# Substitutions in a nanobody against a putative sterol carrier protein

The target was a putative sterol carrier protein from Aestuariispira, possibly a single domain of it: MTIESVESRISDLMAKNAPLNATIKFEFKDGGILVVESTEEVSGIAHEDGPADCTVKVKSTDLVKMMDGKLDPMLAFTMGKLKVKGDMGVAMKLTKFFE

The starting nanobody, numbered sequentially rather than by an antibody scheme, was: QVQLQESGGGLVQAGGSLRLSCAASGNNLSIFFMGWYRQAPGKEREFVAGILSDGTTYYADSVKGRFTISRDNAKNTVYLQMNSLKPEDTAVYYCAVILDDPSGDKWRDPYWGQGTQVTVSS

This is the structural model for those sequences.
């Protein structure tokens, strides 16, 4: 699973949904970072590390499973496959996108 | 530390109802998420229902329309009203909570209860 293919999937999800009105950082356990800015005025994904309202640590393959509906985000979180720090409200908005 | 006490499990006939409770106790608790998970023999644990401090609810597809989650923030207690129970609902039900972290600096891990058995007979 390449970071570019994961980025493409995230970009599609952001385009289909209302803005998070926040910056969310994905730190992939298997390497790489995506910093996603999602507001009504700005939408973009950066590969360089930066500040975020919410940081999510996850394997890229597990994130794809969640986006495919093959892994329940609430289960992934409580089983430790998905780690979260910062604004939990942002993370919970994101789980709605996977529905 | 957080201690979780589940109650309300038992044996019930198909079509019946049960109400589970889970009380959280500890010093200076501020609880963001409270939820229910279940594990049937030979199967992996699965999400059932969850509720945030602001009242937002989440349900697994398999229980939508039959189960209702609620919470009493003053008592730090979460409830699961289980109606129209089916034999496939048979499992150990676990309570889980996730605390607020106002610093925003900590990775959040859930606290788990010990579980309560629900058995639905045909």
């Amino acid at each position: 699973m390449t970071i570019e293919s994961v980025e493409s999937r995230i970009s599609d999800l952001m385009a289909k949904n209302a803005p998070l009105n926040a910056t969310i950082k994905f730190e992939f356990k298997d390497g790489g970072i995506l910093v996603v800015e999602s507001t009504e005025e700005v939408s973009g994904i950066a590969h360089e590390d930066g500040p975020a309202d919410c940081t999510v640590k996850v394997k890229s393959t597990d994130l794809v499973k969640m986006m495919d509906g093959k892994l329940d985000p609430m289960l992934a979180f409580t089983m430790g496959k998905l780690k979260v720090k910062g604004d939990m409200g942002v993370a919970m908005k994101l789980t709605k996108f996977f529905e | 530390q957080v201690q979780l006490q589940e109650s309300g499990g038992g044996l019930v006939q198909a079509g019946g109802s049960l109400r589970l409770s889970c009380a959280a106790s500890g010093n200076n608790l501020s609880i963001f998420f409270m939820g229910w998970y279940r594990q049937a023999p030979g199967k992996e644990r699965e999400f059932v229902a969850g509720i945030l401090s602001d009242g937002t609810t989440y349900y697994a597809d398999s229980v939508k329309g039959r189960f209702t989650i609620s919470r009493d923030n003053a008592k730090n207690t979460v409830y699961l009203q289980m109606n129209s129970l089916k034999p496939e609902d048979t499992a150990v039900y676990y309570c889980a909570v996730i605390l607020d972290d106002p610093s925003g600096d900590k990775w959040r891990d859930p606290y788990w209860g010990q579980g309560t058995q629900v058995t639905v007979s045909s």

All structures and binding outcomes here were predicted by a computer model, and none was measured in an assay.

Mutant 1. With the starting design as the running best, S30N, P102R and R108Y left predicted affinity about at baseline. In the binder's CDR3, Tyr108 kept the contacts Arg108 had made with target Phe77 and Met88, along with the hydrogen bonds to the Val84 and Gly86 backbone. It also lay against target Val84 and Lys85, while binder Tyr58 lost Met92 and Lys96. The binder's Asn30 made no steady contact, and its Arg102 only grazed the target. The substitutions were not kept.

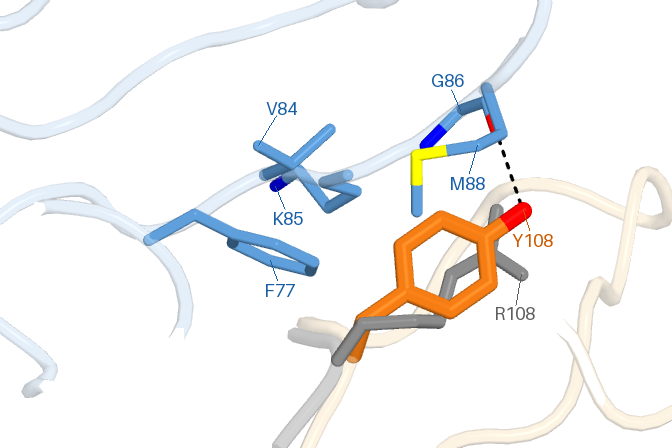
R108Y beside target Phe77, Val84, Lys85, Gly86 and Met88, with the old side chain gray, the new one orange and target residues blue. In every panel, a dashed line is a polar contact in that particular model; a bond that most other predictions lack is treated as absent in the text.

Mutant 2. F32I with R108K was computed against the running best, and the outcome was essentially flat for binding. Binder Lys108 reproduced the arginine's contacts, as another long, positively charged side chain might. In CDR1, the smaller Ile32 held on to target Met88 but no longer reached Met92, a loss this mutant appeared to tolerate. The starting design remained the running best.

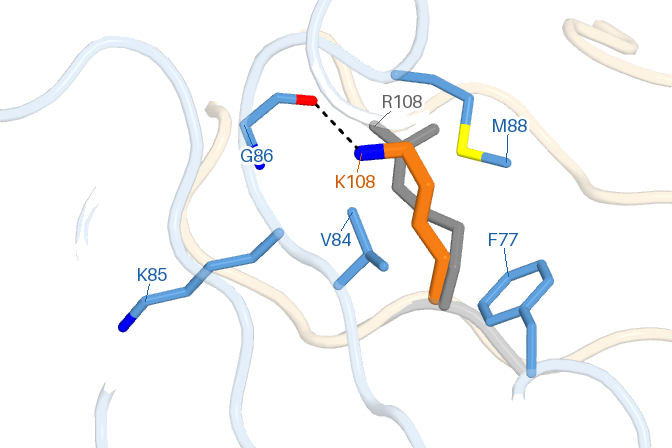
R108K with target Phe77, Val84, Lys85, Gly86 and Met88.

Mutant 3. When the binder underwent F33W, L99W and R108H, its complex was predicted to form more readily. Binder His108 kept the main-chain hydrogen bond to target Val84, and its side chain now bonded to the Val84 backbone instead of Gly86. In CDR1, Trp33 extended from target Met74 to Thr78, and neighboring Phe32 gained Met74 and Phe77. Binder Trp99, like the leucine before it, had no steady contact. Broader aromatic coverage of the target's helical residues may have helped, though no substitution was tested alone. All three were carried forward.

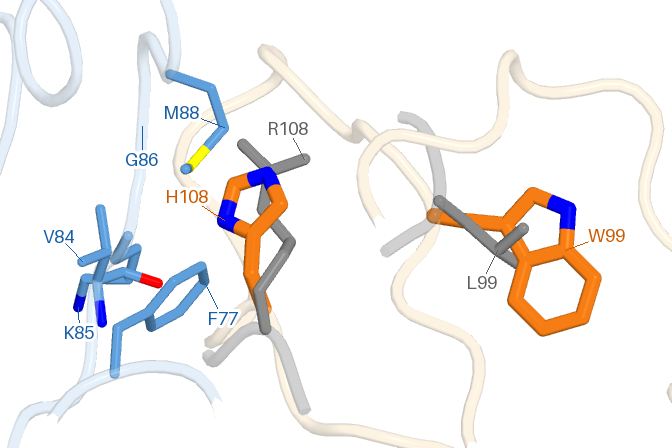
R108H and L99W, shown with target Phe77, Val84, Lys85, Gly86 and Met88.

Mutant 4. For W33Y with I98L, the model expected binding to fall. Binder Tyr33 exchanged target Thr78 for Met92, while Leu98 in CDR3 kept Phe77 but lost Thr78. Binder Phe32 also lost Met74 and Phe77. Leucine branches farther from the backbone than isoleucine, so despite their equal size it may have fitted this surface less closely. Neither substitution was kept.

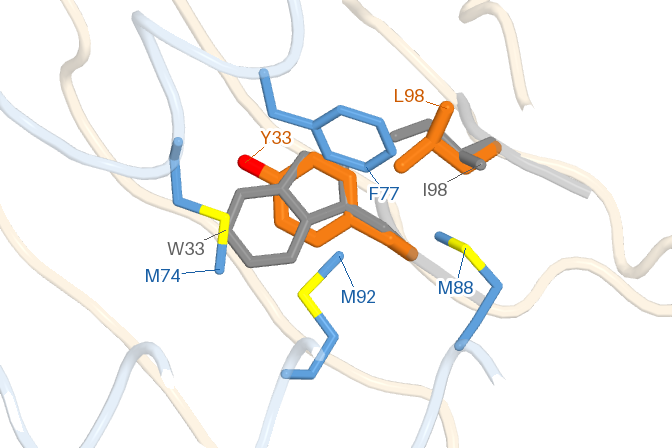
W33Y and I98L near target Met74, Phe77, Met88 and Met92, with the old binder laid onto the new pose.

Mutant 5. The variant carrying K106I and P110T had higher predicted affinity than the running best. Binder Pro110 had only brushed target Thr78, whereas Thr110 sat against it and hydrogen-bonded to its backbone. Threonine offers a hydroxyl that proline lacks, making this the likelier source of the gain, since binder position 106 stayed at the fringe of target Val84 and Lys85. Binder Phe32 also gained Gly89, and Trp33 gained Met92. Both substitutions entered the running best.

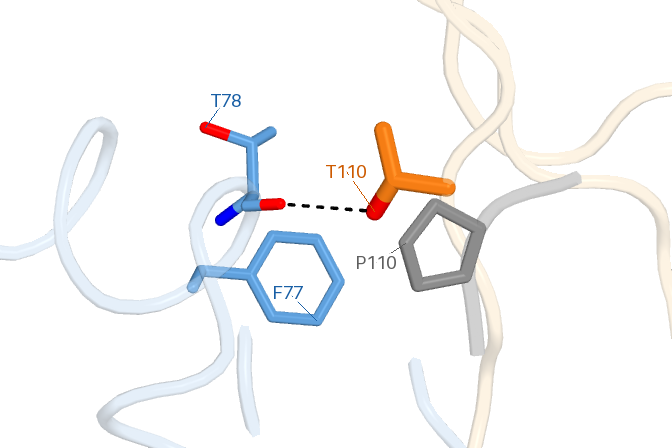
P110T beside target Phe77 and Thr78.

Mutant 6. With the running best as the baseline, L52W and H108V sharply lowered predicted affinity. Binder Val108 retained the main-chain bond to target Val84 and contact with Phe77. However, valine cannot form the histidine's side-chain hydrogen bonds to the Phe77 and Val84 backbone, and it fell short of Lys83 and Met88. In CDR2, bulky Trp52 added target Met74, but binder Trp33 lost Met92, possibly through crowding. The pair was discarded.

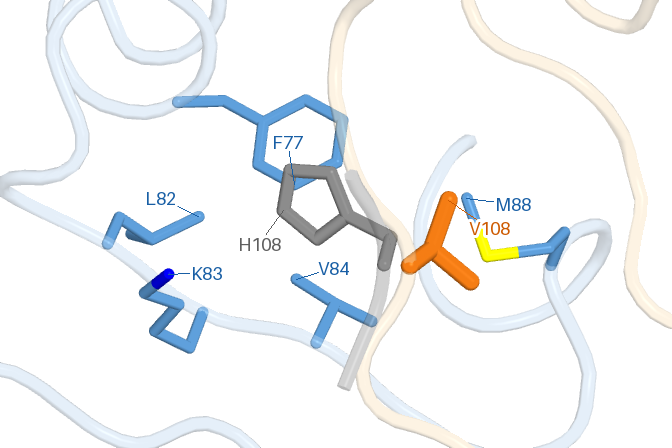
H108V with target Phe77, Leu82, Lys83, Val84 and Met88.

Mutant 7. Computed against the running best, Y58F, G104N and I106E were strongly negative for binding. Without the tyrosine hydroxyl, Phe58 in CDR2 still met target Met92 and Lys96 but lost Met74. In CDR3, Asn104 touched target Gly86 without the main-chain hydrogen bond that Gly104 had made. Glycine can adopt backbone angles that other residues find costly, which may have enabled that bond. Binder Glu106 stayed peripheral, and His108 lost target Phe77 and Lys83. None of these was retained.

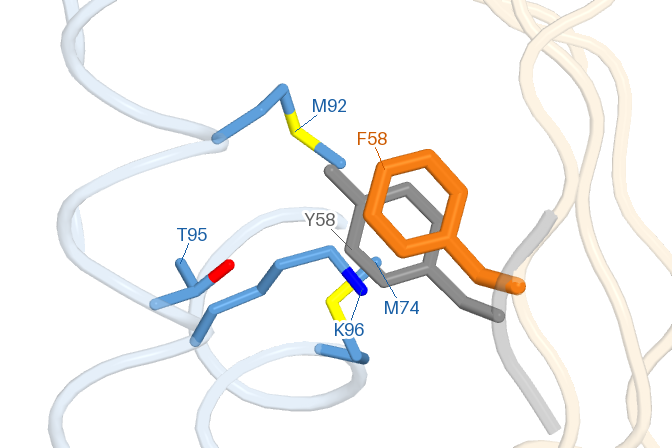
Y58F with target Met74, Met92, Thr95 and Lys96.

Mutant 8. Once the binder underwent F32M, L52Y and I106F, the complex was expected to form less readily. Binder Phe32 had spanned target Phe77, Met88, Gly89 and Met92, but Met32 kept only Met88. Binder Tyr52 took up part of that surface and hydrogen-bonded to the Gly89 backbone, while Phe106 stayed at the margin. The new tyrosine contacts apparently did not make up for what was lost, which included binder Ile98's contact with Met88. The running best stood.

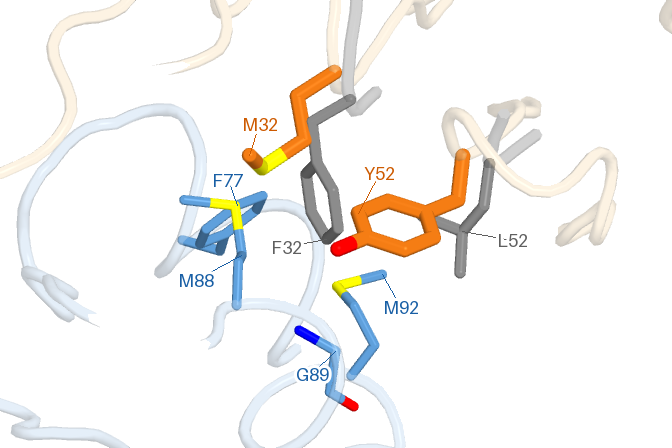
F32M and L52Y around target Phe77, Met88, Gly89 and Met92.

Mutant 9. For F32N, Y58Q, G104R and T110V, the model expected binding to fall steeply. With polar side chains replacing rings, binder Asn32 kept only target Met88, and Gln58 only Lys96. Binder Arg104 lost the bond to Gly86. Val110, lacking a hydroxyl, lost the bond to target Thr78 and lay against Met74 and Phe77 instead, and framework Tyr37 also left Thr78. These losses could not be weighed separately, and all four substitutions were dropped.

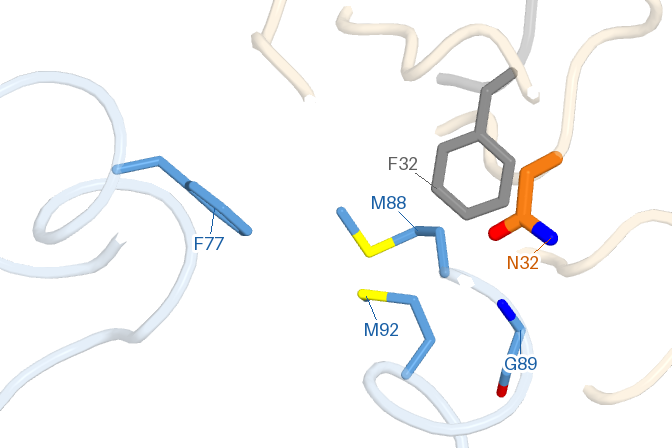
F32N with target Phe77, Met88, Gly89 and Met92.

Mutant 10. Predicted affinity for the variant with L52I, D100P, D105L and D109E was higher than for the running best. The contacts did little to explain why. Binder Ile52 met target Met92 as leucine had, Pro100 and Leu105 remained marginal, and Glu109 had no steady partner. Binder Trp33 gained target Phe77 as Phe32 lost it. Proline might have stiffened CDR3, but that was not tested separately. All four were carried forward.

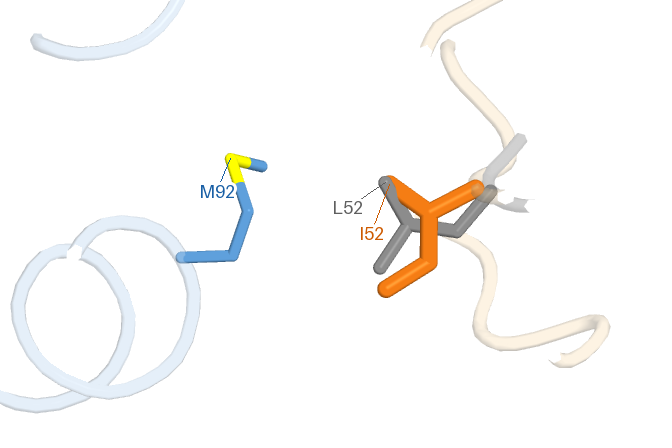
L52I beside target Met92.

Mutant 11. Relative to the running best, T56K, I106F and H108P greatly lowered predicted affinity. Binder Pro108 merely grazed target Val84, with all the histidine's hydrogen bonds gone. Proline has no backbone NH and restricts the chain, so it probably disrupted the pairing with this target strand; binder Gly104 lost its bond to Gly86 as well. Binder Lys56 lost a faint contact with target Lys96, and Phe106 remained peripheral. The mutant was set aside.

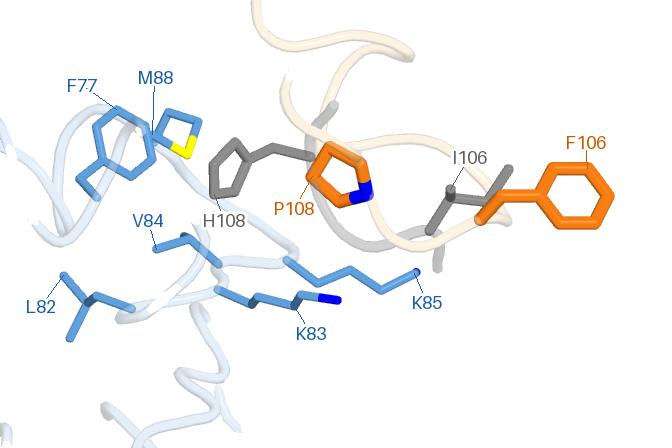
H108P and I106F with target Phe77, Leu82, Lys83, Val84, Lys85 and Met88.

Mutant 12. T57S with I98T was computed to be strongly negative for binding against the running best. Binder Thr98 still touched target Phe77 and Met88, but placed a smaller, polar side chain against those nonpolar residues. Ser57 in CDR2 lost a slight contact with target Lys96. The hydrogen bonds from binder Gly104 to Gly86 and from His108 to Phe77 disappeared, although His108 gained one to Gly86. This suggested that Ile98 had helped to seat CDR3. Neither substitution was adopted.

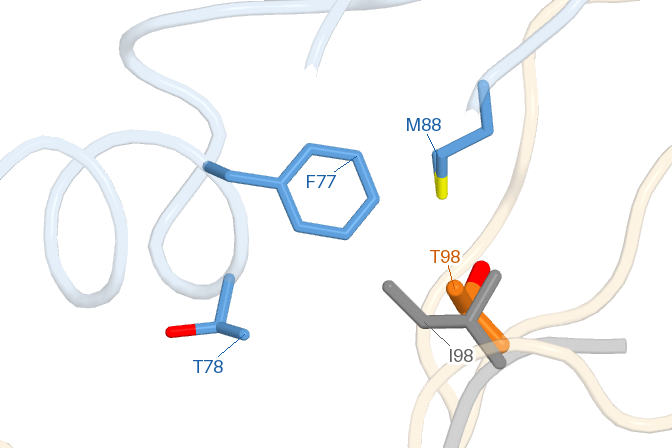
I98T with target Phe77, Thr78 and Met88.

Mutant 13. After the binder underwent Y58D and L105Y, its complex was predicted to form far less readily. The model could not place this binder reliably, so no new contacts could be read. Binder Tyr58 had covered target Met74, Met92 and Lys96, whereas Leu105 had only skimmed Lys85. Replacing the ring with a short, charged side chain beside methionines was therefore the more plausible cause. The running best was unchanged.

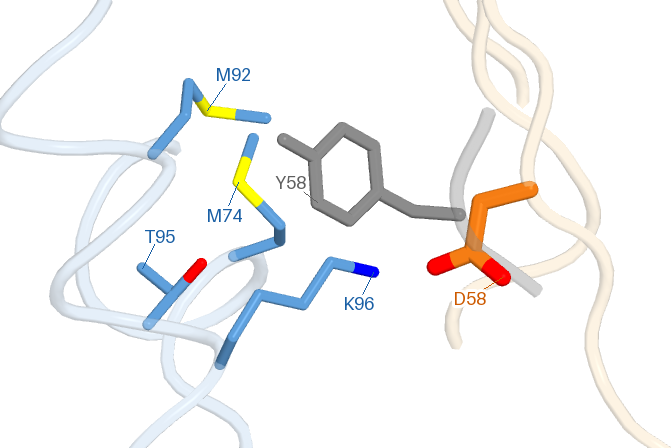
Y58D with target Met74, Met92, Thr95 and Lys96.

Mutant 14. For I52V, W107S and H108Y, the model expected a large fall in binding. Binder Trp107 had lain across target strand residues Thr55, Lys57, Lys83, Val84 and Lys85, where lysine's long carbon chain suits a broad ring. Ser107 left that surface almost bare. Binder Tyr108 kept no hydrogen bonds and met only Met88, and the shorter Val52 scarcely reached Met92. Because Tyr108 had been tolerated in mutant 1, losing the tryptophan seemed the likelier cause. Nothing was kept.

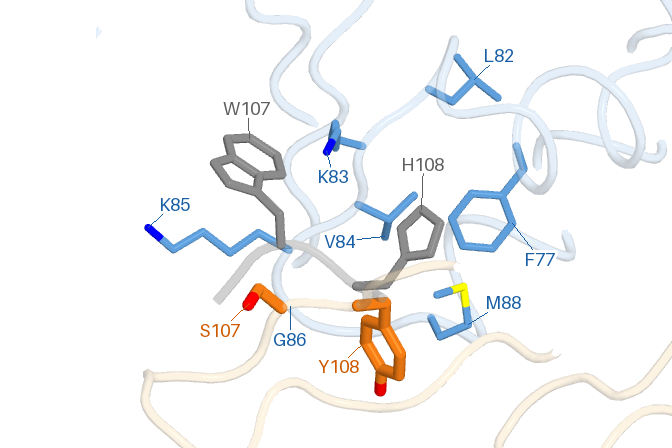
H108Y and W107S with target Phe77, Leu82, Lys83, Val84, Lys85, Gly86 and Met88.

Mutant 15. The variant combining I98L, G104D, L105V and H108L had much lower predicted affinity than the running best. Binder Leu98 lost target Met88, and Asp104 lost Gly86 altogether. Binder Leu108 preserved the main-chain bond to Val84 and touched Met88, but, like valine earlier, offered no side-chain hydrogen bonds. Val105 stayed marginal. CDR3 thus appeared to loosen at several points, and the substitutions were dropped.

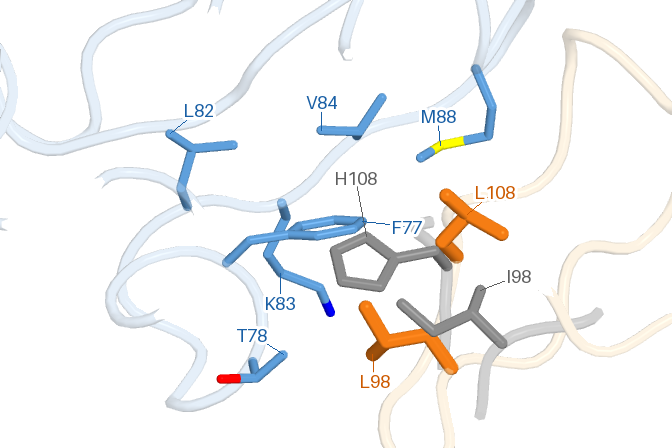
H108L and I98L with target Phe77, Thr78, Leu82, Lys83, Val84 and Met88.

Mutant 16. With the running best as the baseline, W33F, L105D and I106K raised predicted affinity. Each restored a starting residue. Binder Phe33 now covered target Met74, Phe77, Thr78 and Met92 just as tryptophan had, and His108 regained Met88. Binder Asp105 and Lys106 remained at the edge near target Lys85, where charged side chains could plausibly stay in water. The contacts explained little of the gain, but it showed that the three replaced residues were dispensable in this background. This became the running best.

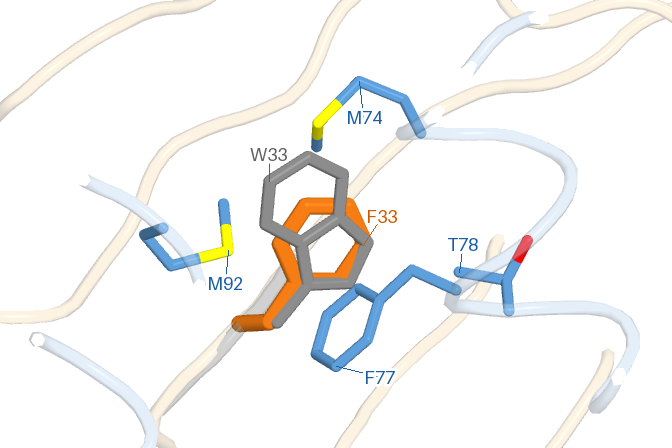
W33F with target Met74, Phe77, Thr78 and Met92.

Mutant 17. F33S, G104L and D105T, computed against the running best, were strongly negative for binding. Binder Ser33 retained only a faint contact with target Met74, probably leaving a gap where the ring had been. Binder Leu104 touched Gly86 without hydrogen-bonding to it, and Thr105 stayed peripheral. Binder Thr110 also lost its bond to target Thr78, and His108 lost contact with Phe77. The mutant was not kept.

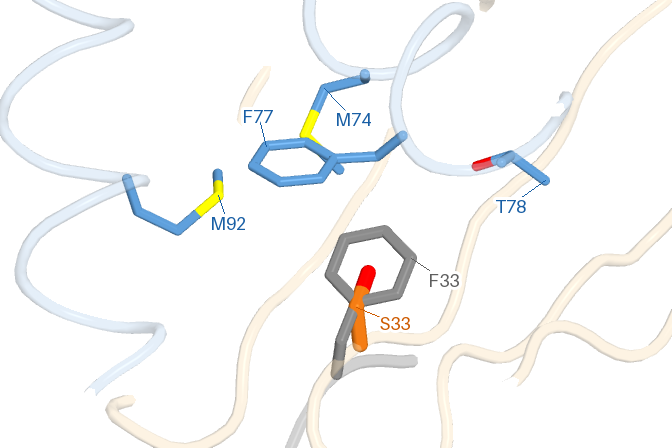
F33S with target Met74, Phe77, Thr78 and Met92.

Mutant 18. When the binder underwent I52L and K106N, the complex was expected to form much less readily. This was despite a new main-chain bond from binder Asn106 to target Gly86 and a salt bridge from Glu109 to target Lys83. Binder Leu52 only brushed Met74 and Met92, Phe33 lost Phe77 and Met92, and Phe32 lost Gly89. The nonpolar losses may have outweighed the polar gains, though Leu52 had served in earlier running bests, so the contacts did not fully explain the drop. Both substitutions were discarded.

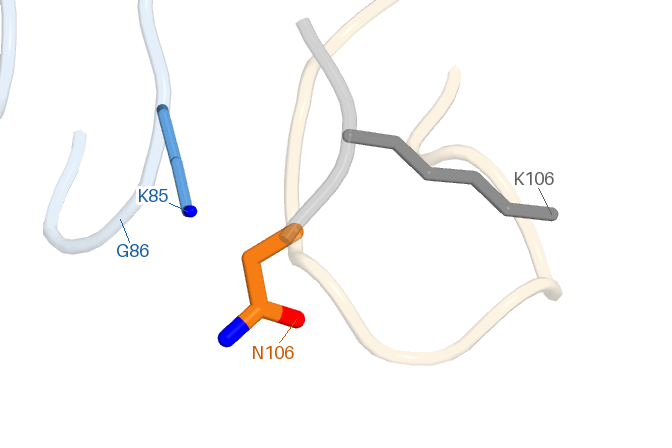
K106N beside target Lys85 and Gly86.

Mutant 19. For F32Y with G104F, the model expected binding to fall sharply. Binder Tyr32 kept target Met88 and Met92 but lost Gly89. Phe104, like every other replacement of that binder glycine, lacked the main-chain bond to target Gly86, making it the stronger suspect. Binder Phe33, Ile52 and Tyr58 also lost Phe77, Met92 and Met74, respectively. The running best was retained.

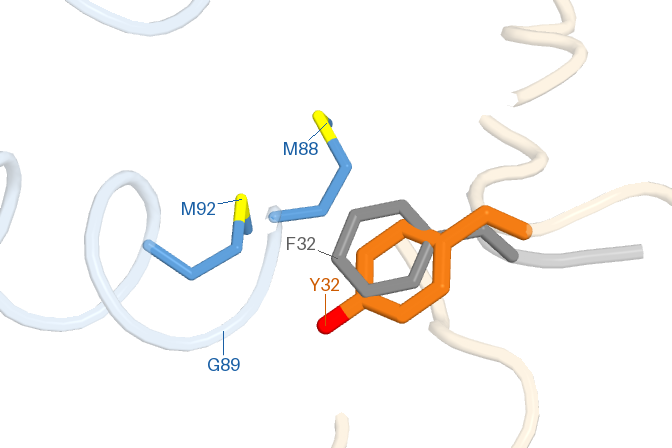
F32Y with target Met88, Gly89 and Met92.

The best design overall was mutant 16, which differed from the start by L52I, L99W, D100P, R108H, D109E and P110T. It had a confidently modelled interface and was predicted to bind far better than the starting nanobody. Its sequence was: QVQLQESGGGLVQAGGSLRLSCAASGNNLSIFFMGWYRQAPGKEREFVAGIISDGTTYYADSVKGRFTISRDNAKNTVYLQMNSLKPEDTAVYYCAVIWPDPSGDKWHETYWGQGTQVTVSS

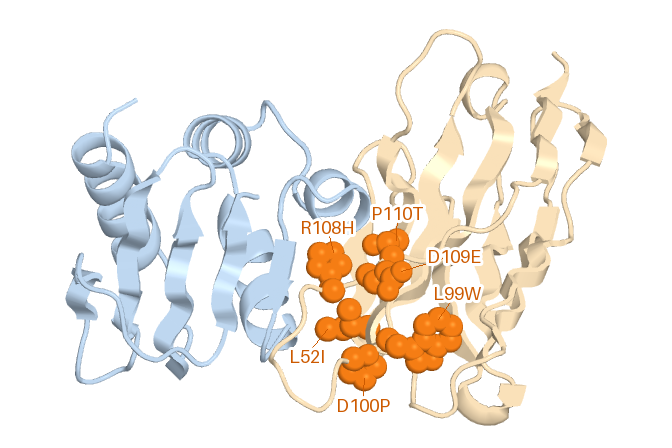
The whole final complex, with the target pale blue, the binder pale orange and the side chains that differ from the start as orange spheres.

On the target's helical surface of Met74, Phe77, Thr78, Met88 and Met92, the predictions favored nonpolar cover: rings at binder positions 32, 33 and 58 and isoleucine at 52 and 98, although Ile32 was tolerated once. Around target Thr78 they favored hydroxyls, from binder Thr110 and Tyr37. Framework Tyr37, Phe47 and Trp112 all contacted this surface but were never substituted.

Along the target's Lys83 to Gly86 stretch, the predictions favored glycine at binder position 104, tryptophan at 107, and a residue at 108 that could hydrogen-bond through both main chain and side chain. Histidine did so in the best design, as arginine, lysine and tyrosine had in the starting background. Peripheral binder positions 105 and 106 did not need nonpolar side chains.

The predictions disfavored mutants with small or polar replacements for the interface rings, large rings at binder position 52, leucine or threonine at 98, any tested replacement of Gly104, or valine, leucine or proline at 108. Because substitutions always came in groups, these preferences were inferences, firmest where the same pattern recurred.